# Design review: a nanobody against a Cystobacterineae DUSAM domain

The starting design was a 115-residue nanobody modelled against the helices and N-terminal tail of a DUSAM domain-containing protein from Cystobacterineae. All structures and binding effects described here were computed, and none was measured.

Target sequence: MADELEWEPVRALARRVREGERLTLTAEVREMLERTAPEVGIGKADAAAALATAEKAEALLLECARRIKEGSDRIVDALYRAKRHRKAGDFDSARQEMREVLAIEVVPLYREIAEGQLEDMAEEP

Starting nanobody: QLQLVESGGGLVQAGGSMRLSCAASRNIEFFIVGWHRQAPGKQRELVAKIVGTVIKYADSVKGRFTISRDNTKNTVYLQMNSLKVEDTAVYYCAATSLATLETYWGQGTQVTVSS

Folding the sequences together gives this model.
């Protein structure tokens, strides 16, 4: 059984598809996409519909990988900027960095990180 | 590259306490860090993880285990209280970079809980 945070299979397969490999919708790939879709904010019904054909499943795979990559870049950049603001004593700007993530982020993990940062800073000036 | 070294494991009586430490070779502030365990003949399972202030525990350890970290020492801790025989396992420290999403693993430390 894999670890709870197991996005490398999706990312690796997405790289292979981007390099030209056609997606074969095996039971293992189906299970991977069914698990990953809600982890990146894609609803169960949408995931099920996407798994109807290999072409739609390929689009789902690439969208999962995109959300993971873009979300990673977004939260890392925001955390660095918020840290700089906090060191300068500017907690309003630090909180704003987290709010801007939450305004567009759909991946639950990245939202939870931003929300936790706001909670931590709620008692700051 | 990130290296993780666990320490603090050993033998403990049921009901006892133990603290595990995981020393990272560099700053882990923007990593998802956590503890996993693998009992003989079983698959490895998540015990606890932390990123920033977001903390999650496996249901089987809630209320008994506490994960924490000290970013100034690049160290992650797992305080284990009210230990049970079923907590016996090899405990692994893991860290996943938020930037690259690569996961690094320690070598593991044995925890044995005797009745």

Numbering is sequential along each chain and follows no antibody scheme. In the binder's CDR1, Glu29 formed a salt bridge with target Lys83, Phe30 lay against Leu79 and Tyr80, and Ile32 met Leu109. In CDR2, Val51 touched target Ile113, Thr53 reached Gly116 and Asp120, and Lys56 paired with Glu112. CDR3 made backbone hydrogen bonds to target Ser72 and Arg11, while framework His36 rested on target Asp3. Each round tested a binder mutation on the incumbent, the best design up to that point.

## 1. Glutamate 29 to tryptophan

The model suggested that glutamate 29 to tryptophan left affinity far lower than before. The CDR1 glutamate had offered an opposite charge to target Lys83, and with tryptophan the binder could not be placed reliably. Either the lost salt bridge or the added bulk may have been responsible. The starting design remained the incumbent.

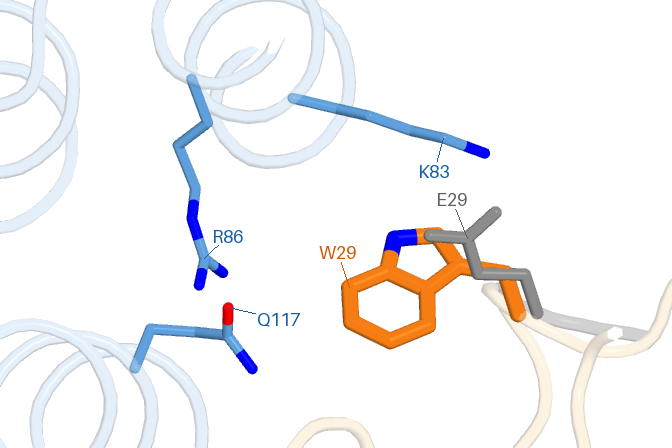
Glutamate 29 to tryptophan, with the old side chain in gray, the new one in orange, and target Lys83, Arg86 and Gln117 in blue. Only one of the repeated predictions is pictured each time, with dashes for its possible hydrogen bonds; the text goes by what most predictions agree on, which may be fewer bonds.

## 2. Threonine 53 to serine

Threonine 53 to serine was a probable improvement in predicted binding. This CDR2 position kept its hydrogen bond to the backbone of target Gly116 but no longer pressed against Asp120. Serine retains the hydroxyl without threonine's methyl branch, which may have eased the fit. This design became the incumbent.

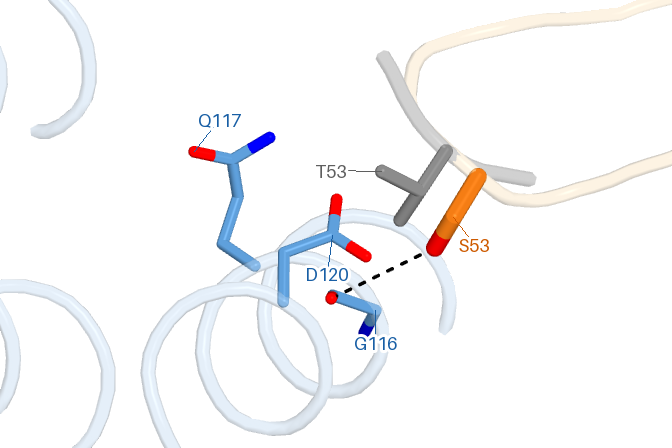
Threonine 53 to serine, beside target Gly116, Gln117 and Asp120.

## 3. Leucine 101 to lysine

Once leucine 101 to lysine was introduced, the predicted interaction weakened sharply. The CDR3 leucine had lain against target Arg11, whereas the lysine variant yielded no dependable model of the complex. Losing a nonpolar contact probably hurt, and a positive charge next to arginine may have added repulsion. Leucine stayed.

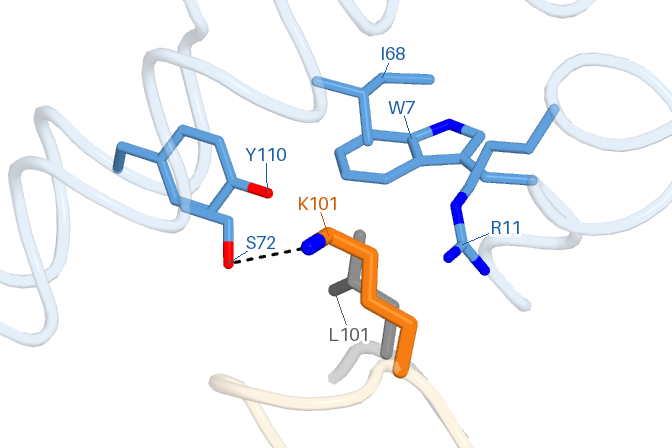
Leucine 101 to lysine, with target Trp7, Arg11, Ile68, Ser72 and Tyr110.

## 4. Leucine 98 to lysine

With leucine 98 changed to lysine, computed binding went down steeply. In CDR3, Leu98 had leaned on target Ile113 while its backbone hydrogen-bonded to Ser72. With lysine, the binder's placement became uncertain, plausibly because burying a charge against a hydrophobic surface is costly. The mutation was dropped.

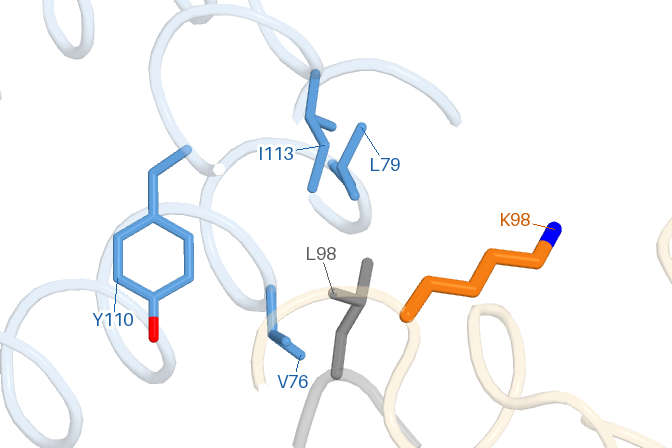
Leucine 98 to lysine, among target Val76, Leu79, Tyr110 and Ile113.

## 5. Leucine 101 to glutamine

The model indicated that leucine 101 to glutamine left affinity much lower. Glutamine still touched target Arg11, reached Ile68 and hydrogen-bonded to Tyr110. Elsewhere, binder Ser53 settled against target Gly116, but binder Leu98 lost its backbone bond to Ser72. Together with the lysine result, this suggested that position 101 needed a nonpolar side chain to seat CDR3. The incumbent held.

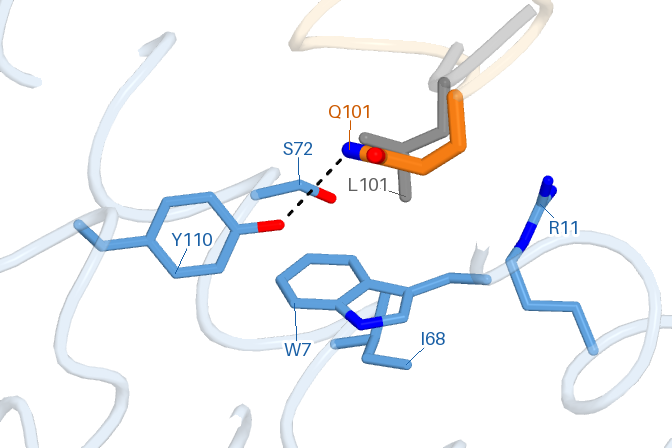
Leucine 101 to glutamine, with target Trp7, Arg11, Ile68, Ser72 and Tyr110.

## 6. Alanine 99 to tyrosine

For alanine 99 to tyrosine, the prediction was a large impairment. Both residues at this CDR3 position touched target Val76 and made a backbone hydrogen bond to Ser72, and binder Ser53 gained contact with Asp120. The contacts did not explain the loss, although the ring may have been hard to accommodate. Alanine was kept.

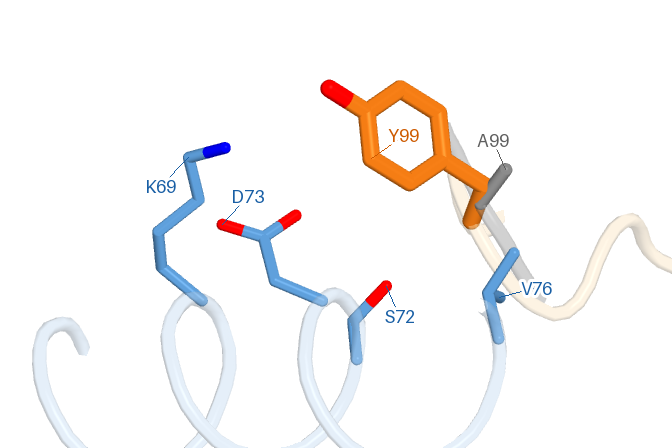
Alanine 99 to tyrosine, near target Lys69, Ser72, Asp73 and Val76.

## 7. Phenylalanine 30 to valine

Once phenylalanine 30 became valine, the modelled interaction weakened greatly. The CDR1 ring had covered target Leu79 and Tyr80, and without it no convincing bound arrangement emerged. Valine is also hydrophobic but was probably too short to span that patch. The incumbent was unchanged.

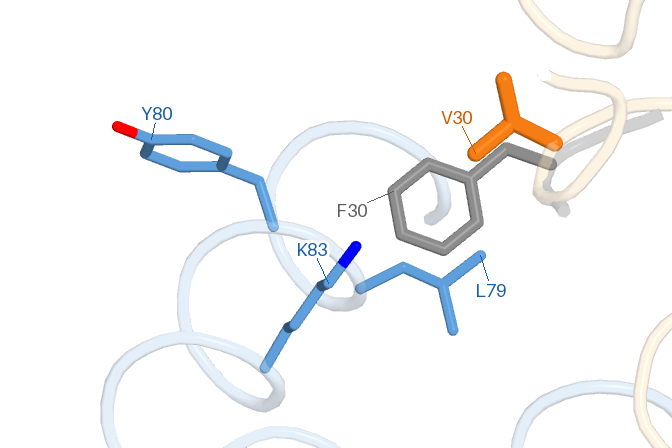
Phenylalanine 30 to valine, with target Leu79, Tyr80 and Lys83.

## 8. Threonine 96 to serine

When threonine 96 was changed to serine, predicted binding went up. The CDR3 threonine had made no consistent target contact, and serine only grazed target Leu5. However, binder His36 gained a hydrogen bond to target Asp3, and binder Leu101 a backbone bond to Arg11. The benefit may therefore have come indirectly, through a small adjustment in how the binder sat. Ser96 joined Ser53 in the incumbent.

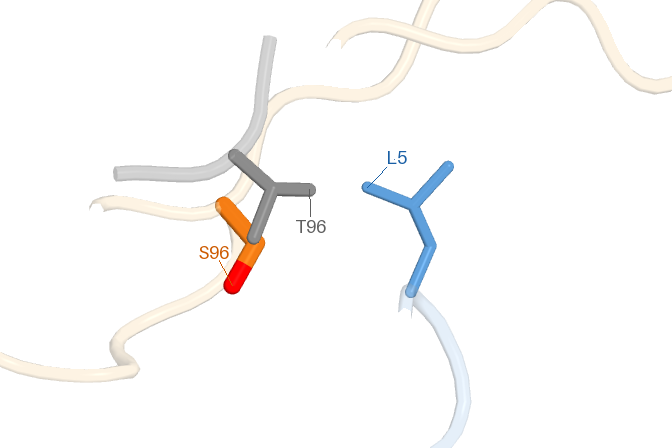
Threonine 96 to serine, beside target Leu5.

## 9. Phenylalanine 31 to aspartate

According to the model, phenylalanine 31 to aspartate left affinity far below the incumbent's. Neither residue at this CDR1 position engaged the target steadily. Yet binder His36 and Val54 lost contact with target Leu5 and Ile113, respectively, and binder Lys49 lost its bond to the Ala2 backbone. New contacts from binder Phe30 to Lys83 and Ser53 to Asp120 did not compensate. Phenylalanine, which may have supported the loop's shape, was retained.

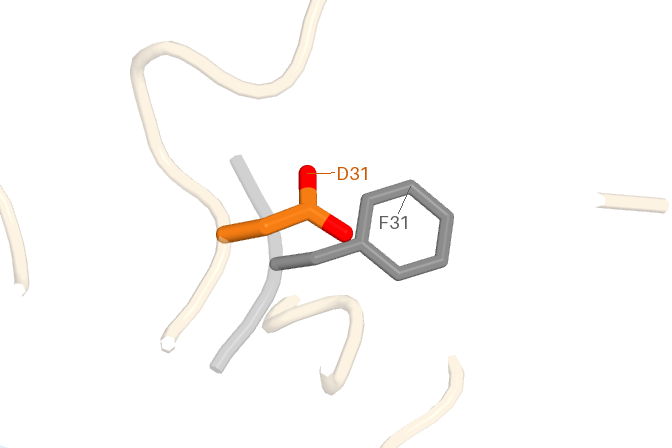
Phenylalanine 31 to aspartate, with no target residue near enough to be drawn.

## 10. Lysine 49 to valine

Lysine 49 to valine was a probable impairment of computed binding, and a severe one. The CDR2 lysine had engaged the target's tail, touching Met1, hydrogen-bonding to the Ala2 backbone and forming a salt bridge with Glu4. Valine merely touched Ala2, and binder His36 lost its bond to Asp3 and its contact with Leu5. Gains at target Lys83, Gly116 and Ser72 apparently could not offset the looser hold on the tail. Lysine stayed.

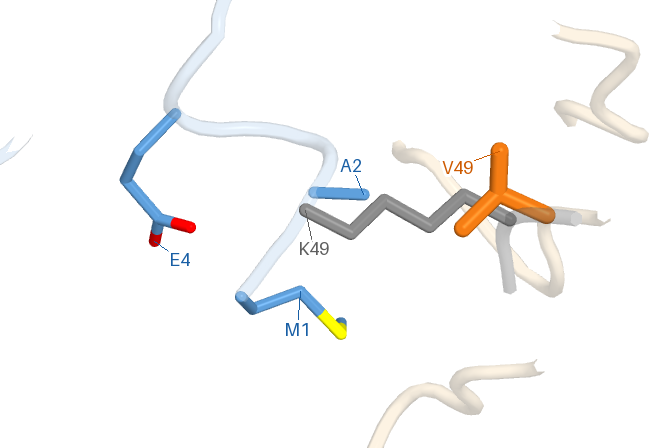
Lysine 49 to valine, alongside target Met1, Ala2 and Glu4.

## 11. Leucine 98 to phenylalanine

After leucine 98 to phenylalanine was introduced, the predicted interaction became far weaker. Where leucine had engaged target Ser72 and Ile113, phenylalanine gave no trustworthy complex. Since both a charged and an aromatic replacement fared badly, the site probably depended on leucine's shape as well as its hydrophobicity. The incumbent stood.

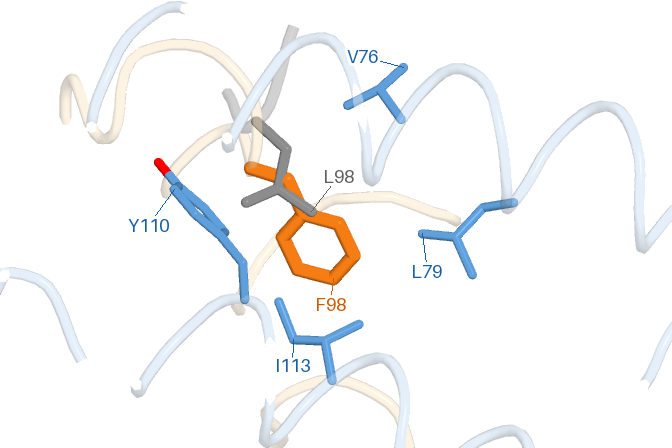
Leucine 98 to phenylalanine, among target Val76, Leu79, Tyr110 and Ile113.

## 12. Lysine 56 to histidine

With lysine 56 changed to histidine, expected binding fell a long way. The CDR2 lysine had touched target Met1 and formed a salt bridge with Glu112, whereas histidine offered Glu112 only a hydrogen bond. Binder Val51 gained contact with Glu112, while binder Val54 parted from Ile113. A shorter, mostly neutral side chain was probably a poorer partner for the carboxylate. The mutation was discarded.

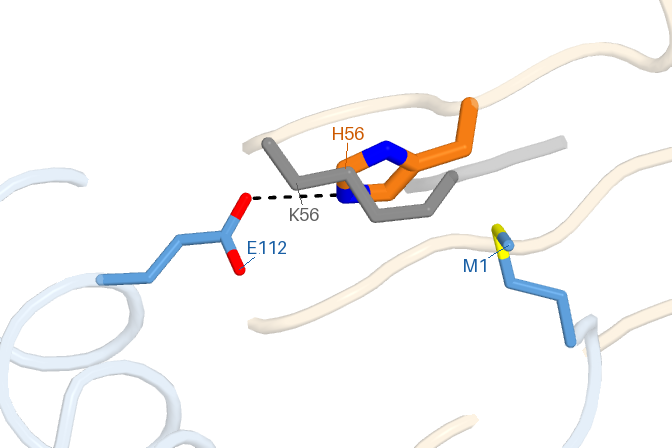
Lysine 56 to histidine, with target Met1 and Glu112.

## 13. Glycine 52 to leucine

The model suggested that glycine 52 to leucine left affinity higher than before. Glycine had made no lasting target contact, but leucine extended from CDR2 onto target Leu79. The added hydrophobic contact seemed to outweigh the hydrogen bonds lost between binder Ser53 and target Gly116 and between binder Leu101 and target Arg11. Leu52 was carried forward with both serines.

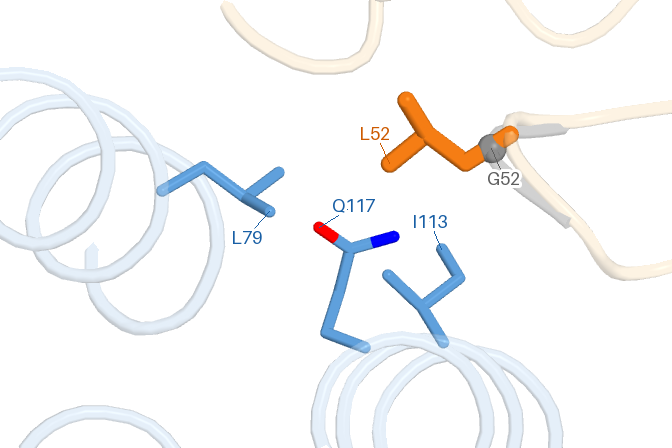
Glycine 52 to leucine, near target Leu79, Ile113 and Gln117.

## 14. Serine 53 to lysine

Serine 53 to lysine was a probable wash in predicted binding. By this round, serine was hydrogen-bonding to target Asp120. Lysine formed a salt bridge there instead and lay along Gly116 and Asp120. The cost of desolvating and ordering a flexible side chain may have cancelled the gain. The incumbent kept serine.

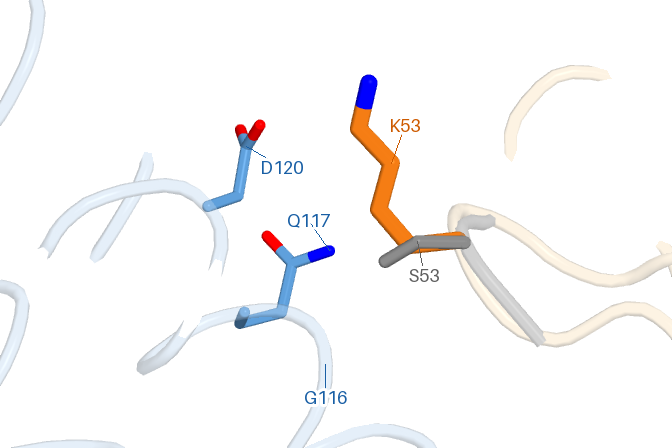
Serine 53 to lysine, beside target Gly116, Gln117 and Asp120.

## 15. Valine 51 to leucine

Once valine 51 became leucine, the computed interaction weakened. The longer CDR2 side chain kept contact with target Ile113 and added Leu109. Binder Lys49 also touched target Met1, and binder Leu101 regained its backbone bond to Arg11. These gains left the decline unexplained, and valine was retained.

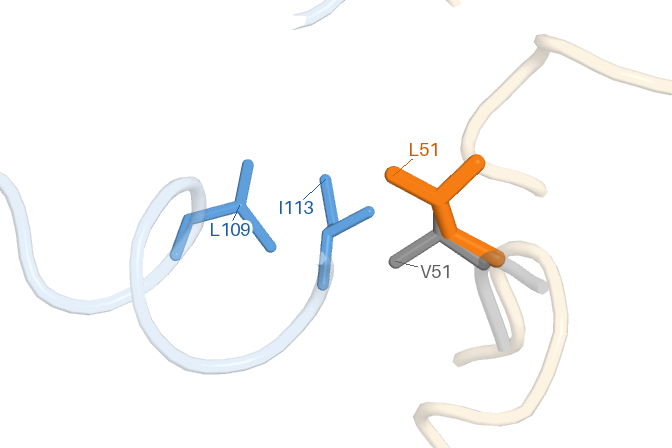
Valine 51 to leucine, with target Leu109 and Ile113.

## 16. Glycine 34 to tryptophan

When glycine 34 was changed to tryptophan, predicted binding went down. The CDR1 glycine had only brushed target Leu5, whereas tryptophan rested against it. Binder Ala99 and Thr100 gained backbone bonds to target Ser72 and Arg11, but binder Ile32 lost Leu5 and Leu109, and binder His36 lost its bond to Asp3. The large ring probably displaced its neighbours. The mutation was not kept.

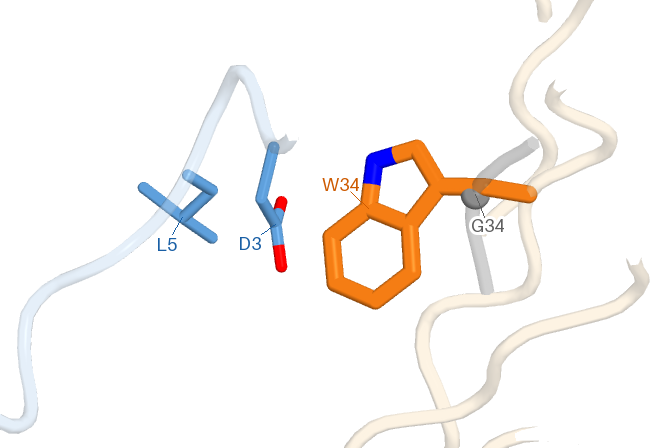
Glycine 34 to tryptophan, near target Asp3 and Leu5.

## The resulting design

The best design came from round 13 and combined threonine 53 to serine, threonine 96 to serine and glycine 52 to leucine. It was predicted to be far better than the starting design, and its interface was modelled with confidence.

Final nanobody: QLQLVESGGGLVQAGGSMRLSCAASRNIEFFIVGWHRQAPGKQRELVAKIVLSVIKYADSVKGRFTISRDNTKNTVYLQMNSLKVEDTAVYYCAASSLATLETYWGQGTQVTVSS

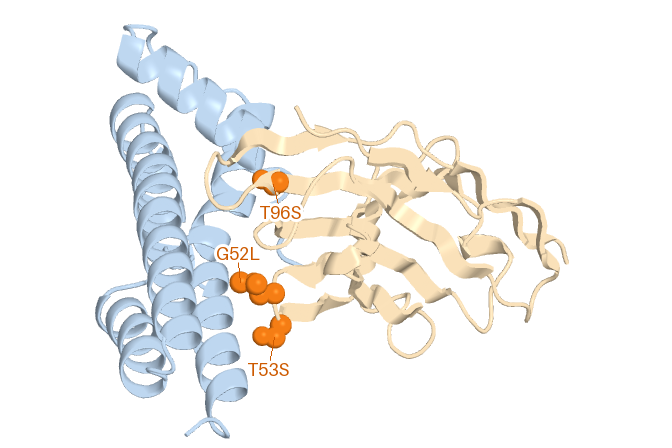
The final complex, with the target in pale blue, the binder in pale orange and side chains that differ from the start as orange spheres.

## What this target wants from a binder

The predictions favored closely fitted hydrophobic side chains against the target's helices. These were binder Phe30 on Leu79 and Tyr80, Leu52 on Leu79, Val51 and Leu98 on Ile113, and Leu101 against Arg11, Ile68 and Ser72.

They also favored complementary charges, pairing binder Glu29 with target Lys83, Lys49 with Glu4, and Lys56 with Glu112. In the final model, framework His36, Arg44 and Leu46 helped hold the target's tail, though none was mutated. Serine was preferred to threonine at binder positions 53 and 96, and lysine did about as well as serine at 53.

The predictions argued against polar replacements for binder Leu98 or Leu101, a shorter side chain at 30, aspartate at 31, and removal of those salt bridges. The larger residues tried at binder positions 34, 51, 98 and 99 all scored below the incumbent, even where they added contacts.